Reading a minibinder interface on a DUF5615 domain-containing protein

The target, a DUF5615 domain-containing protein from Verrucomicrobiota: MKLLFDQNLSHRLVRALQDLFPDSLHVRHLGLAEADDLEIWNYAKERDLVIVTQDSDYPDWNKLRGAPPRIVWLRCGNASVDEIERKLRHAADRILSMRTQHDVEIVEVW

The starting minibinder, 88 residues long: PSEILRELLEEVRKFHRENFESFYRENPDMPEKEFIPDLFVGFFLFLQRERPEVFDLPDEEMDAAVDVLFAEFEAMVKKRLREARLLQ

Backbone model:
């Protein structure tokens, strides 16, 4: 399972979670610095990436359009890179289960 | 920071030289709009394996580096892709 960290999250999460989510990407690494949410959505859809985000835009797109892509929605407010890493590690089994539990399209991480 | 950017510029040029042809052979009809980002992603996947310490850079420094790297890379790939398609 490959993650795509949205623009508001630190690129350092790529290395921090490399053991659980190898080959994950950050939006900045796509060369799509000026891309809107729909362009990023479509990129993730076509490449089987799971979007990790703190805002409601991608969850709202999922409710309207359905998976793919699936969403990890961080509901934890302002948090350090270390805190976000720990929360994603704690939720990793739930996140990974989305590959086999097709009715789970959004995982909320508090 | 300027030293790491110079090294990364050398790395991206080398990556382009070594990987363009194989990527083109596997994707000869891919639109440029998809080709360039996907090959650039390949460079960052290479860095994750070979230079993982690059991902310890502060976000602001990484963002600035990526802007320079992508501008150079985009120019190289556009030129090379146009040349490859003229030969077909």
């Amino acid at each position: 399972m490959k993650l795509l960290f949205d623009q508001n999250l630190s690129h350092r999460l790529v290395r921090a979670l490399q053991d659980l989510f190898p080959d994950s990407l950050h939006v900045r690494h796509l060369g799509l610095a000026e891309a809107d949410d729909l362009e990023i959505w479509n990129y993730a859809k076509e490449r089987d990436l799971v979007i990790v985000t703190q805002d409601s835009d991608y969850p709202d797109w999922n409710k309207l359009r359905g998976a793919p892509p699936r969403i990890v929605w961080l509901r934890c407010g302002n948090a350090s890179v270390d805190e976000i890493e720990r929360k994603l590690r704690h939720a990793a089994d739930r996140i990974l289960s989305m590959r086999t539990q097709h009715d789970v399209e959004i995982v909320e991480v508090w | 920071p300027s030293e790491i950017l110079r090294e990364l510029l050398e790395e991206v040029r080398k990556f382009h030289r070594e990987n363009f042809e194989s990527f083109y052979r596997e994707n000869p009809d891919m639109p440029e709009k998809e080709f360039i980002p996907d090959l650039f992603v390949g460079f960052f996947l290479f860095l994750q394996r070979e230079r993982p310490e690059v991902f310890d850079l502060p976000d602001e420094e990484m963002d600035a580096a990526v802007d320079v790297l992508f501008a150079e890379f985009e120019a190289m790939v556009k030129k090379r892709l146009r040349e490859a398609r003229l030969l077909q």

The site on the target combines positive charges (R15, R28, R47), nonpolar side chains (V14, L25, L30), the rings of H11, H29 and Y43, and accessible backbone around G31. The binder meets it with helices 2, 3 and 4. All structures and effects on binding here are computed estimates, and none has been measured. Each design changes binder residues in the current lead, which at first is the starting sequence.

Problem. Are L45Y and V66D likely to strengthen binding?

Solution. No, they are predicted to weaken it. On helix 2, Y45 keeps leucine's contact with target D23, adds a hydrogen bond to its backbone and reaches target L25. On helix 4, D66 rests against target R28, which valine only grazes. These added contacts do not explain the decline.

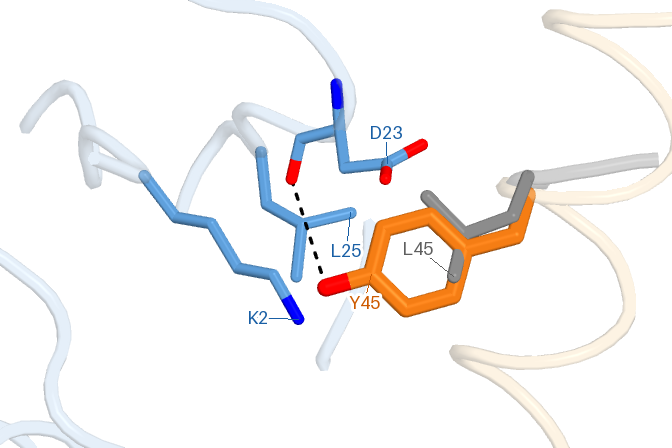
L45Y beside target D23 and L25, with the old side chain gray, the new one orange and target residues blue. Dashes in these pictures mark polar contacts in a single prediction; the text counts only contacts that most of the models share.

Problem. Does the design with P37N and E53K gain or lose affinity compared with the current lead?

Solution. Neither; predicted affinity is about the same, and the lead stays. Before and after, position 37 on helix 2 only brushes target L30 and L32, as position 53 on helix 3 does target R15. A new salt bridge from binder E34 to target R47 brings no evident net benefit.

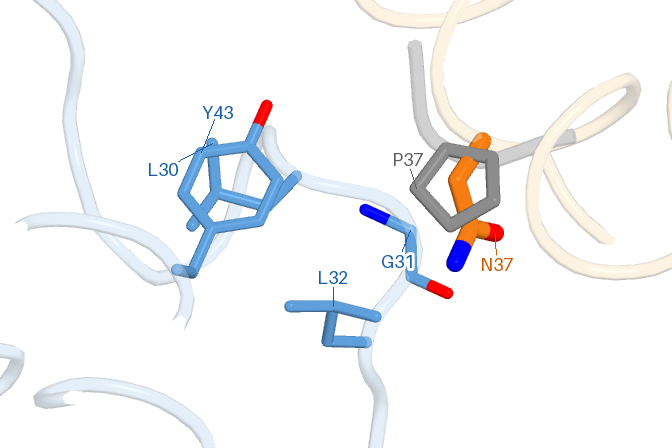
P37N near target L30, G31 and L32.

Problem. If we introduce D38N and M62Y, should we expect the binder to improve?

Solution. No, expect a large decline. Neutral N38 on helix 2 hydrogen-bonds to target Y43 and R47 but gives up aspartate's salt bridge to the arginine. Y62 stays against target H11 and adds a hydrogen bond to target H29, while binder Q48 loses target V14 and Q18. Either the missing charge or the bulkier ring could be responsible.

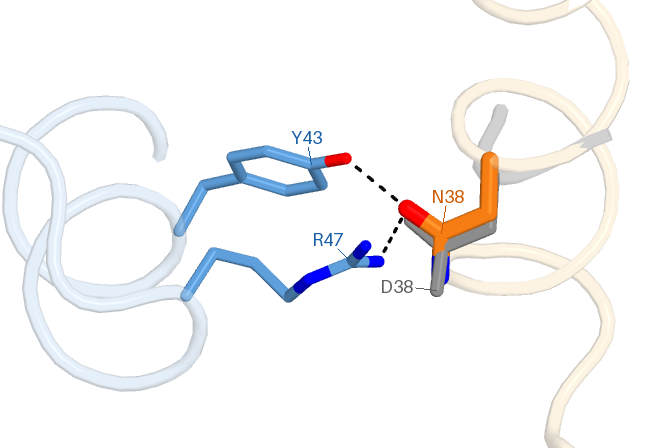
D38N with target Y43 and R47.

Problem. In terms of binding, is D38R with D59E an improvement or a regression?

Solution. A large predicted regression, with no reliable placement of the binder. Arginine puts a positive charge where D38 pairs with target R47, so repulsion is plausible. Glutamate may also be too long to reproduce the hydrogen bonds from D59, on helix 4, to target S10 and H11.

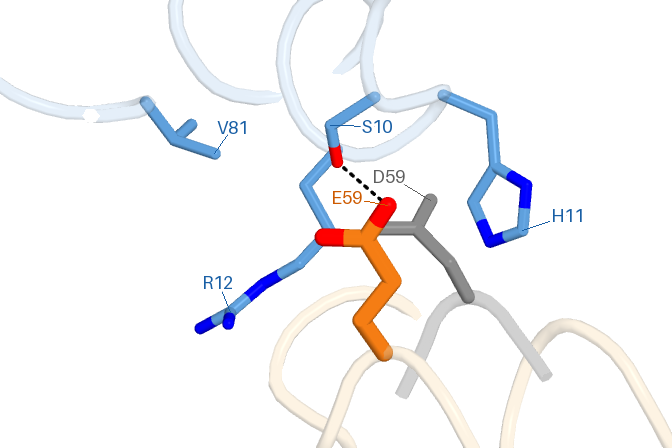
D59E with target S10, H11 and R12.

Problem. Are L45Q and D63E likely to tighten binding?

Solution. No, predicted binding is far weaker. Q45 keeps the contact with target D23, bonds to its backbone and reaches target L25. On helix 4, E63 retains the salt bridge to target R28 but loses a backbone hydrogen bond to it. Replacing leucine with a polar group may be costly, though the contacts leave the size of the drop unexplained.

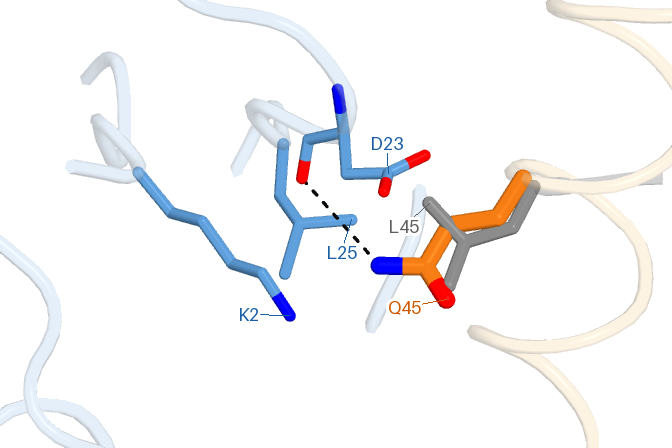
L45Q beside target D23 and L25.

Problem. Does the binder gain or lose affinity with F40W and V41S, both on helix 2?

Solution. It is predicted to lose affinity. W40 trades target G31 for L30 and bonds to the backbone of target H29. Valine at 41 covers target L25 and L30, whereas serine reaches only L25. Poorer cover of this nonpolar patch may outweigh the new bond.

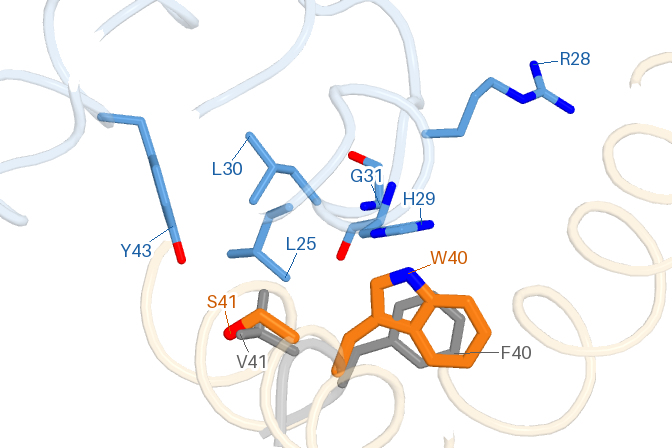
F40W and V41S with target L25, H29, L30 and G31.

Problem. Should we expect improvement from D59S and F70Y?

Solution. No, expect a steep decline. The bound arrangement becomes uncertain, so we can reason only from the old contacts. Serine lacks the charge and reach that D59 offers target S10 and H11, and tyrosine adds a hydroxyl to the ring lying on target G31. Either might disturb helix 4's fit.

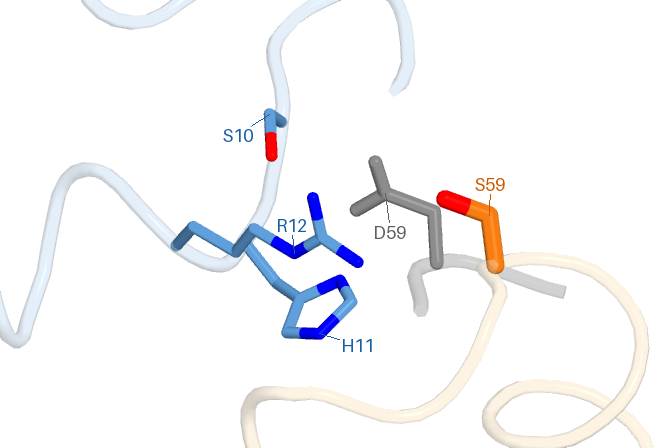
D59S with target S10, H11 and R12.

Problem. Is P37K with V41T an improvement or a regression over the current lead?

Solution. A predicted regression. K37 engages target L32 more fully than proline and forms a salt bridge with target E39. T41 keeps valine's packing and hydrogen-bonds to target Y43. However, binder D38, F40 and D63 each lose an interaction, so the local gains may come with a poorer overall fit.

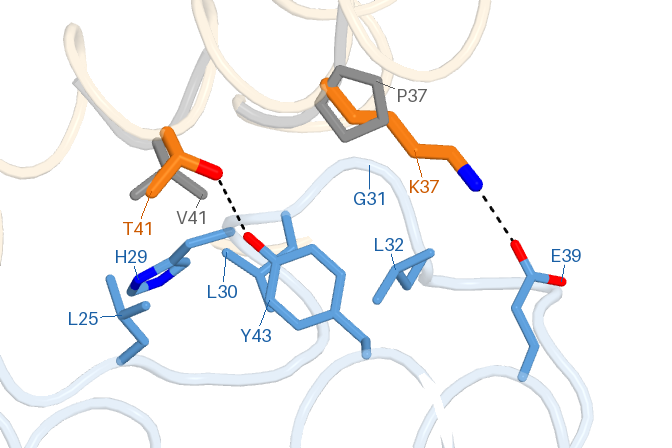
V41T and P37K with target L25, L30, L32, E39 and Y43.

Problem. Are D67E and F70L, both on helix 4, likely to strengthen binding?

Solution. Yes, stronger binding is predicted, and this design becomes the current lead. E67 gives up aspartate's salt bridge to target R28 and finds no lasting partner, while L70 keeps the contact with target G31. Binder P37 now settles on target G31, and binder M62 on target H29. Perhaps the smaller leucine lets the helices seat better, but neither change is tested alone.

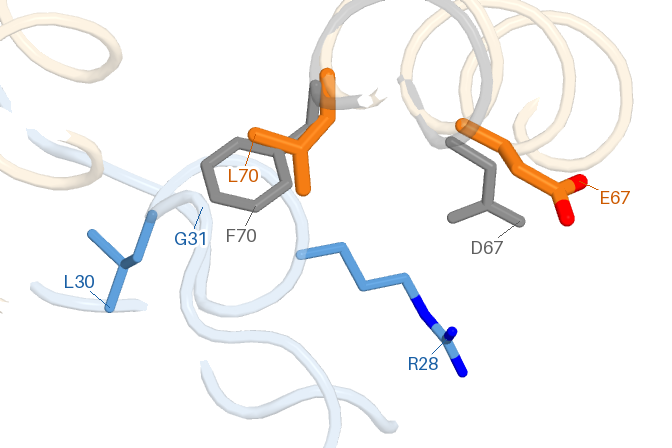
F70L and D67E with target R28, L30 and G31.

Problem. Do L45K and V54F raise or lower affinity compared with the current lead?

Solution. They lower predicted affinity sharply. In the lead, L45 lies against target D23 and L25; lysine hardly reaches either, despite the aspartate's opposite charge. Position 54 on helix 3 remains at the fringe of target H11. Binder P37 and F40 also come away from target G31, suggesting looser packing along helix 2.

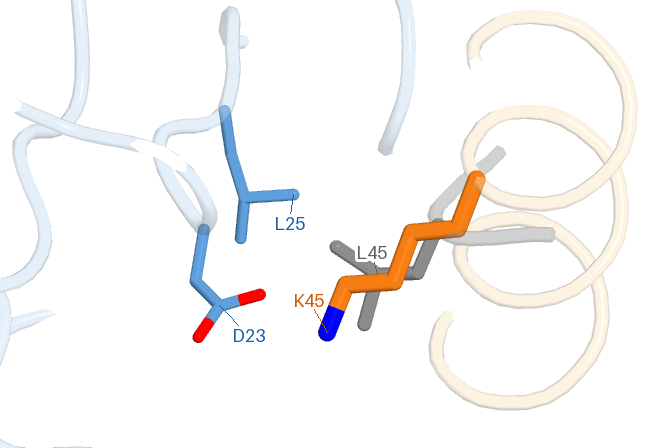
L45K beside target D23 and L25.

Problem. If we introduce V41F and E53F, should the binder improve?

Solution. No, expect a large decline. F41 meets target L25 and L30 just as valine does, and F53 lies on target R15, which glutamate only skims. Yet binder P37 loses target G31 and L32, and binder Q48 loses target V14. The added bulk may push neighbours out of place.

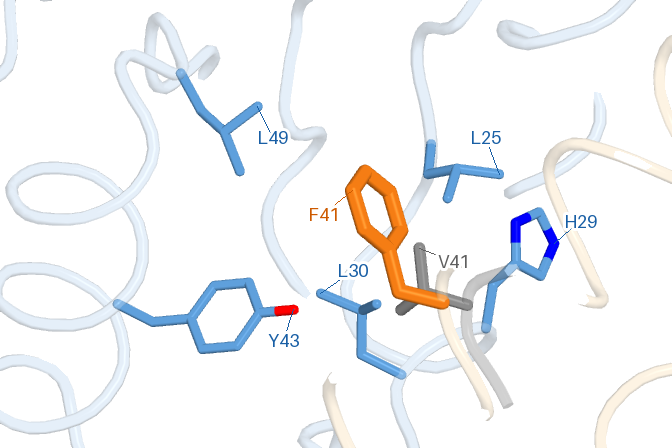
V41F among target L25, H29, L30 and Y43.

Problem. For binding, is D63N with A84V a step forward or back?

Solution. Neither; it is predicted to perform on par, and the lead is unchanged. N63 still touches target R28 without the salt bridge, and position 84 on helix 4 has no stable target contact either way. The charge at 63 thus appears dispensable.

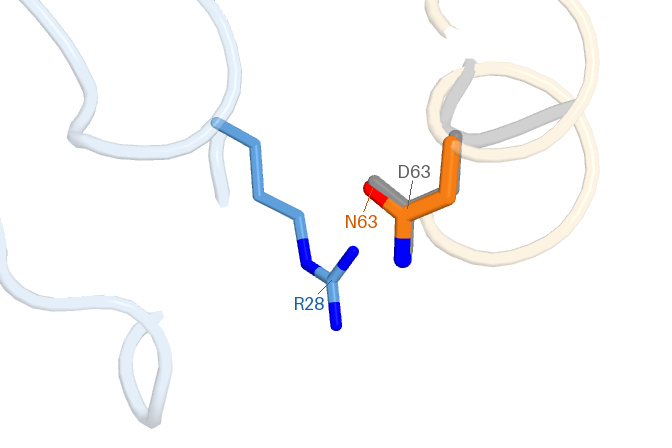
D63N beside target R28.

Problem. Are F44M and E74R likely to strengthen binding?

Solution. Yes, a gain is predicted, and both changes join the current lead. On helix 2, methionine preserves phenylalanine's contact with target H29, which binder V66 now meets too. On helix 4, R74 hydrogen-bonds to the backbone of target G31, which glutamate only grazes. Arginine's long reach and hydrogen-bond donors suit exposed backbone, though flexible methionine may contribute as well.

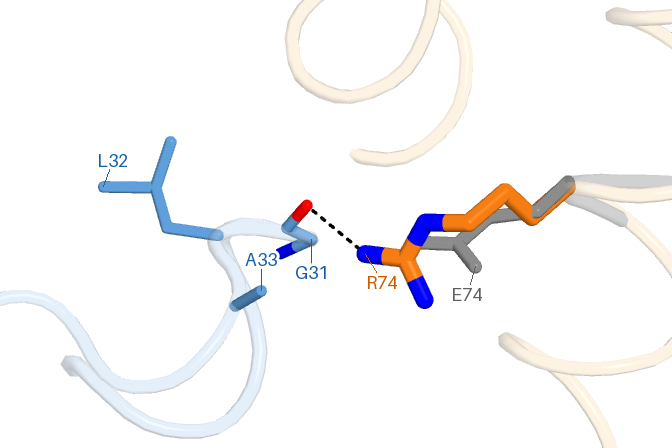
E74R with target G31, L32 and A33.

Problem. Does the design with P37N and P52Q gain or lose affinity?

Solution. It is predicted to lose a great deal. Q52 on helix 3 keeps proline's contacts with target R15, but N37 gives up the packing on target G31 and L32. P37N appears earlier in a neutral pair, when proline scarcely meets this loop. It may have more to lose now, or proline at 52 may help shape the binder.

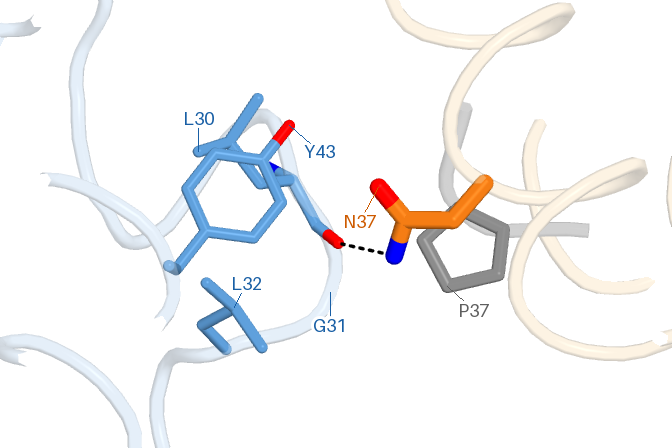
P37N with target L30, G31, L32 and Y43.

Problem. Should we expect D38F and L57N to improve the binder?

Solution. No, expect much weaker binding, with no trustworthy picture of the complex. Phenylalanine cannot replace D38's salt bridge to target R47. Loop residue L57 bonds to target H11 through its backbone, so any harm from asparagine would probably be indirect, through the loop's shape.

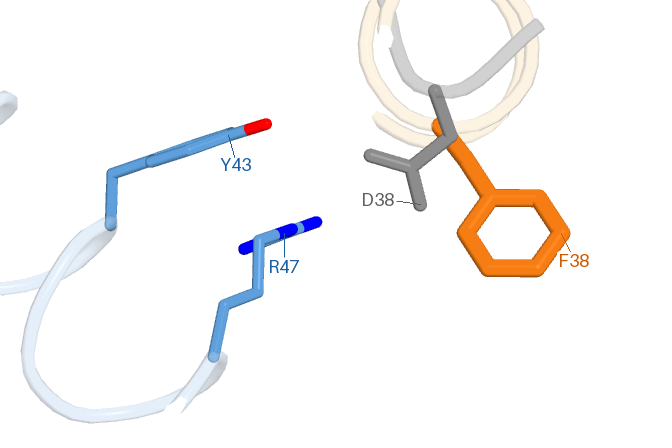
D38F, laid onto the earlier design's pose, with target Y43 and R47.

Problem. Is D38W with D63W an improvement or a regression?

Solution. A large predicted regression. W38 lies on target Y43 and R47, and W63 on target H11, H26 and R28, but both salt bridges are gone. Binder F55 and D59 also lose hydrogen bonds to target H11, which suggests crowding around that histidine.

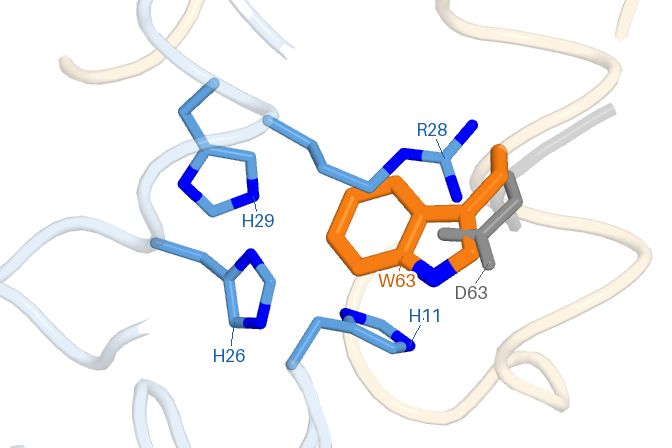
D63W with target H11, H26 and R28.

Problem. Are E53Q and D56N, both on helix 3, likely to strengthen binding?

Solution. No, predicted binding is far weaker, and the binder's position is left in doubt. Both changes remove a negative charge near target R15 while roughly preserving shape. D56 forms a salt bridge with that arginine and E53 only brushes it, making D56N the likelier cause, though not a proven one.

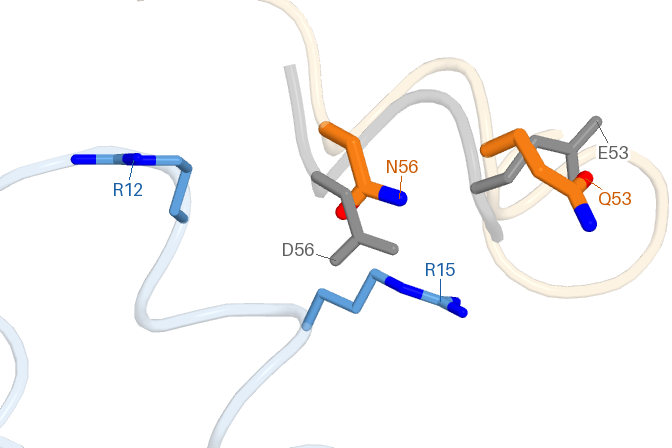
D56N and E53Q with target R12 and R15.

Problem. Does the binder gain or lose affinity with Q48V and D63S?

Solution. It loses heavily in predicted affinity, and no dependable binding arrangement emerges. Q48 on helix 2 touches target V14 and Q18 and hydrogen-bonds to the backbone of target S24. Valine is shorter and has no polar tip. Serine forfeits the salt bridge to target R28, but the tolerated D63N does too, so suspicion falls more on Q48V.

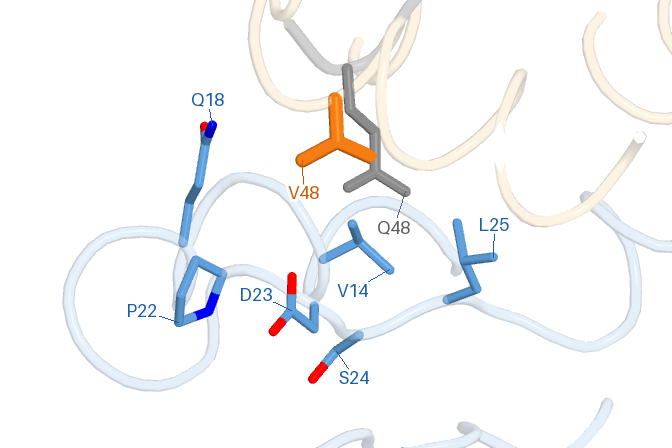
Q48V with target V14, Q18 and S24.

Problem. If we introduce P37L and D63Q, should we expect improvement?

Solution. No, expect a large decline. Position 37 shifts from target G31 and L32 to target L30 and Y43, while Q63 replaces the salt bridge to target R28 with a hydrogen bond. Binder F55 and D59 again lose hydrogen bonds to target H11, so the longer side chains may be shifting the whole interface.

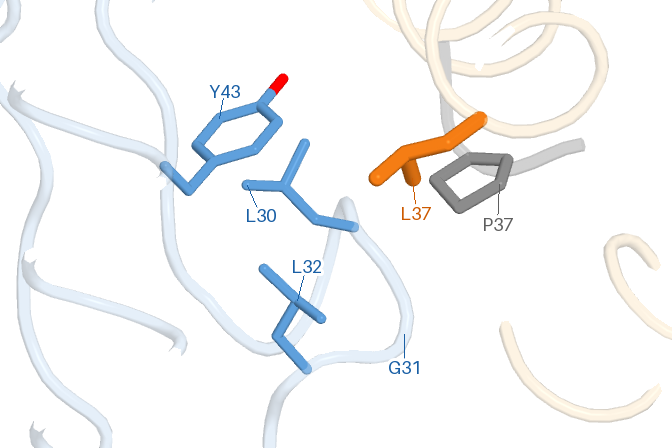
P37L with target L30, G31, L32 and Y43.

The best design carries F44M, D67E, F70L and E74R. It is predicted to bind far better than the start, with a confidently modelled interface.

Its sequence: PSEILRELLEEVRKFHRENFESFYRENPDMPEKEFIPDLFVGFMLFLQRERPEVFDLPDEEMDAAVEVLLAEFRAMVKKRLREARLLQ

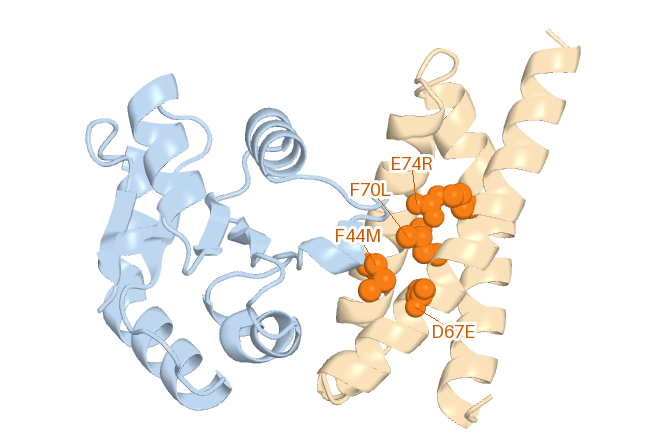
The final complex, with the target pale blue, the binder pale orange and side chains that differ from the start as orange spheres.

What, then, does this target want? The predictions favor keeping aspartates at binder positions 38 and 56, facing target R47 and R15, and at 59, bonding to target S10 and H11. They also favor glutamine at 48, reaching the backbone of target S24. Salt bridges to target R28 seem less important, since binder positions 63 and 67 can each give one up.

Between these polar anchors, the predictions favor nonpolar side chains of modest size: binder P37 and L70 on the target's G31 loop, V41 and L45 over target L25 and its neighbours, and M44 on target H29. Binder R74 adds a bond to the loop's backbone, while F55, never changed, covers target H11, V14 and H29.

Because every change comes in a pair, these assignments remain inferences. The predictions weigh against removing the anchoring charges, making positions 41 or 45 polar, and putting large rings at 38, 41 or 63. They also favor judging a new contact by what the rest of the interface gives up for it.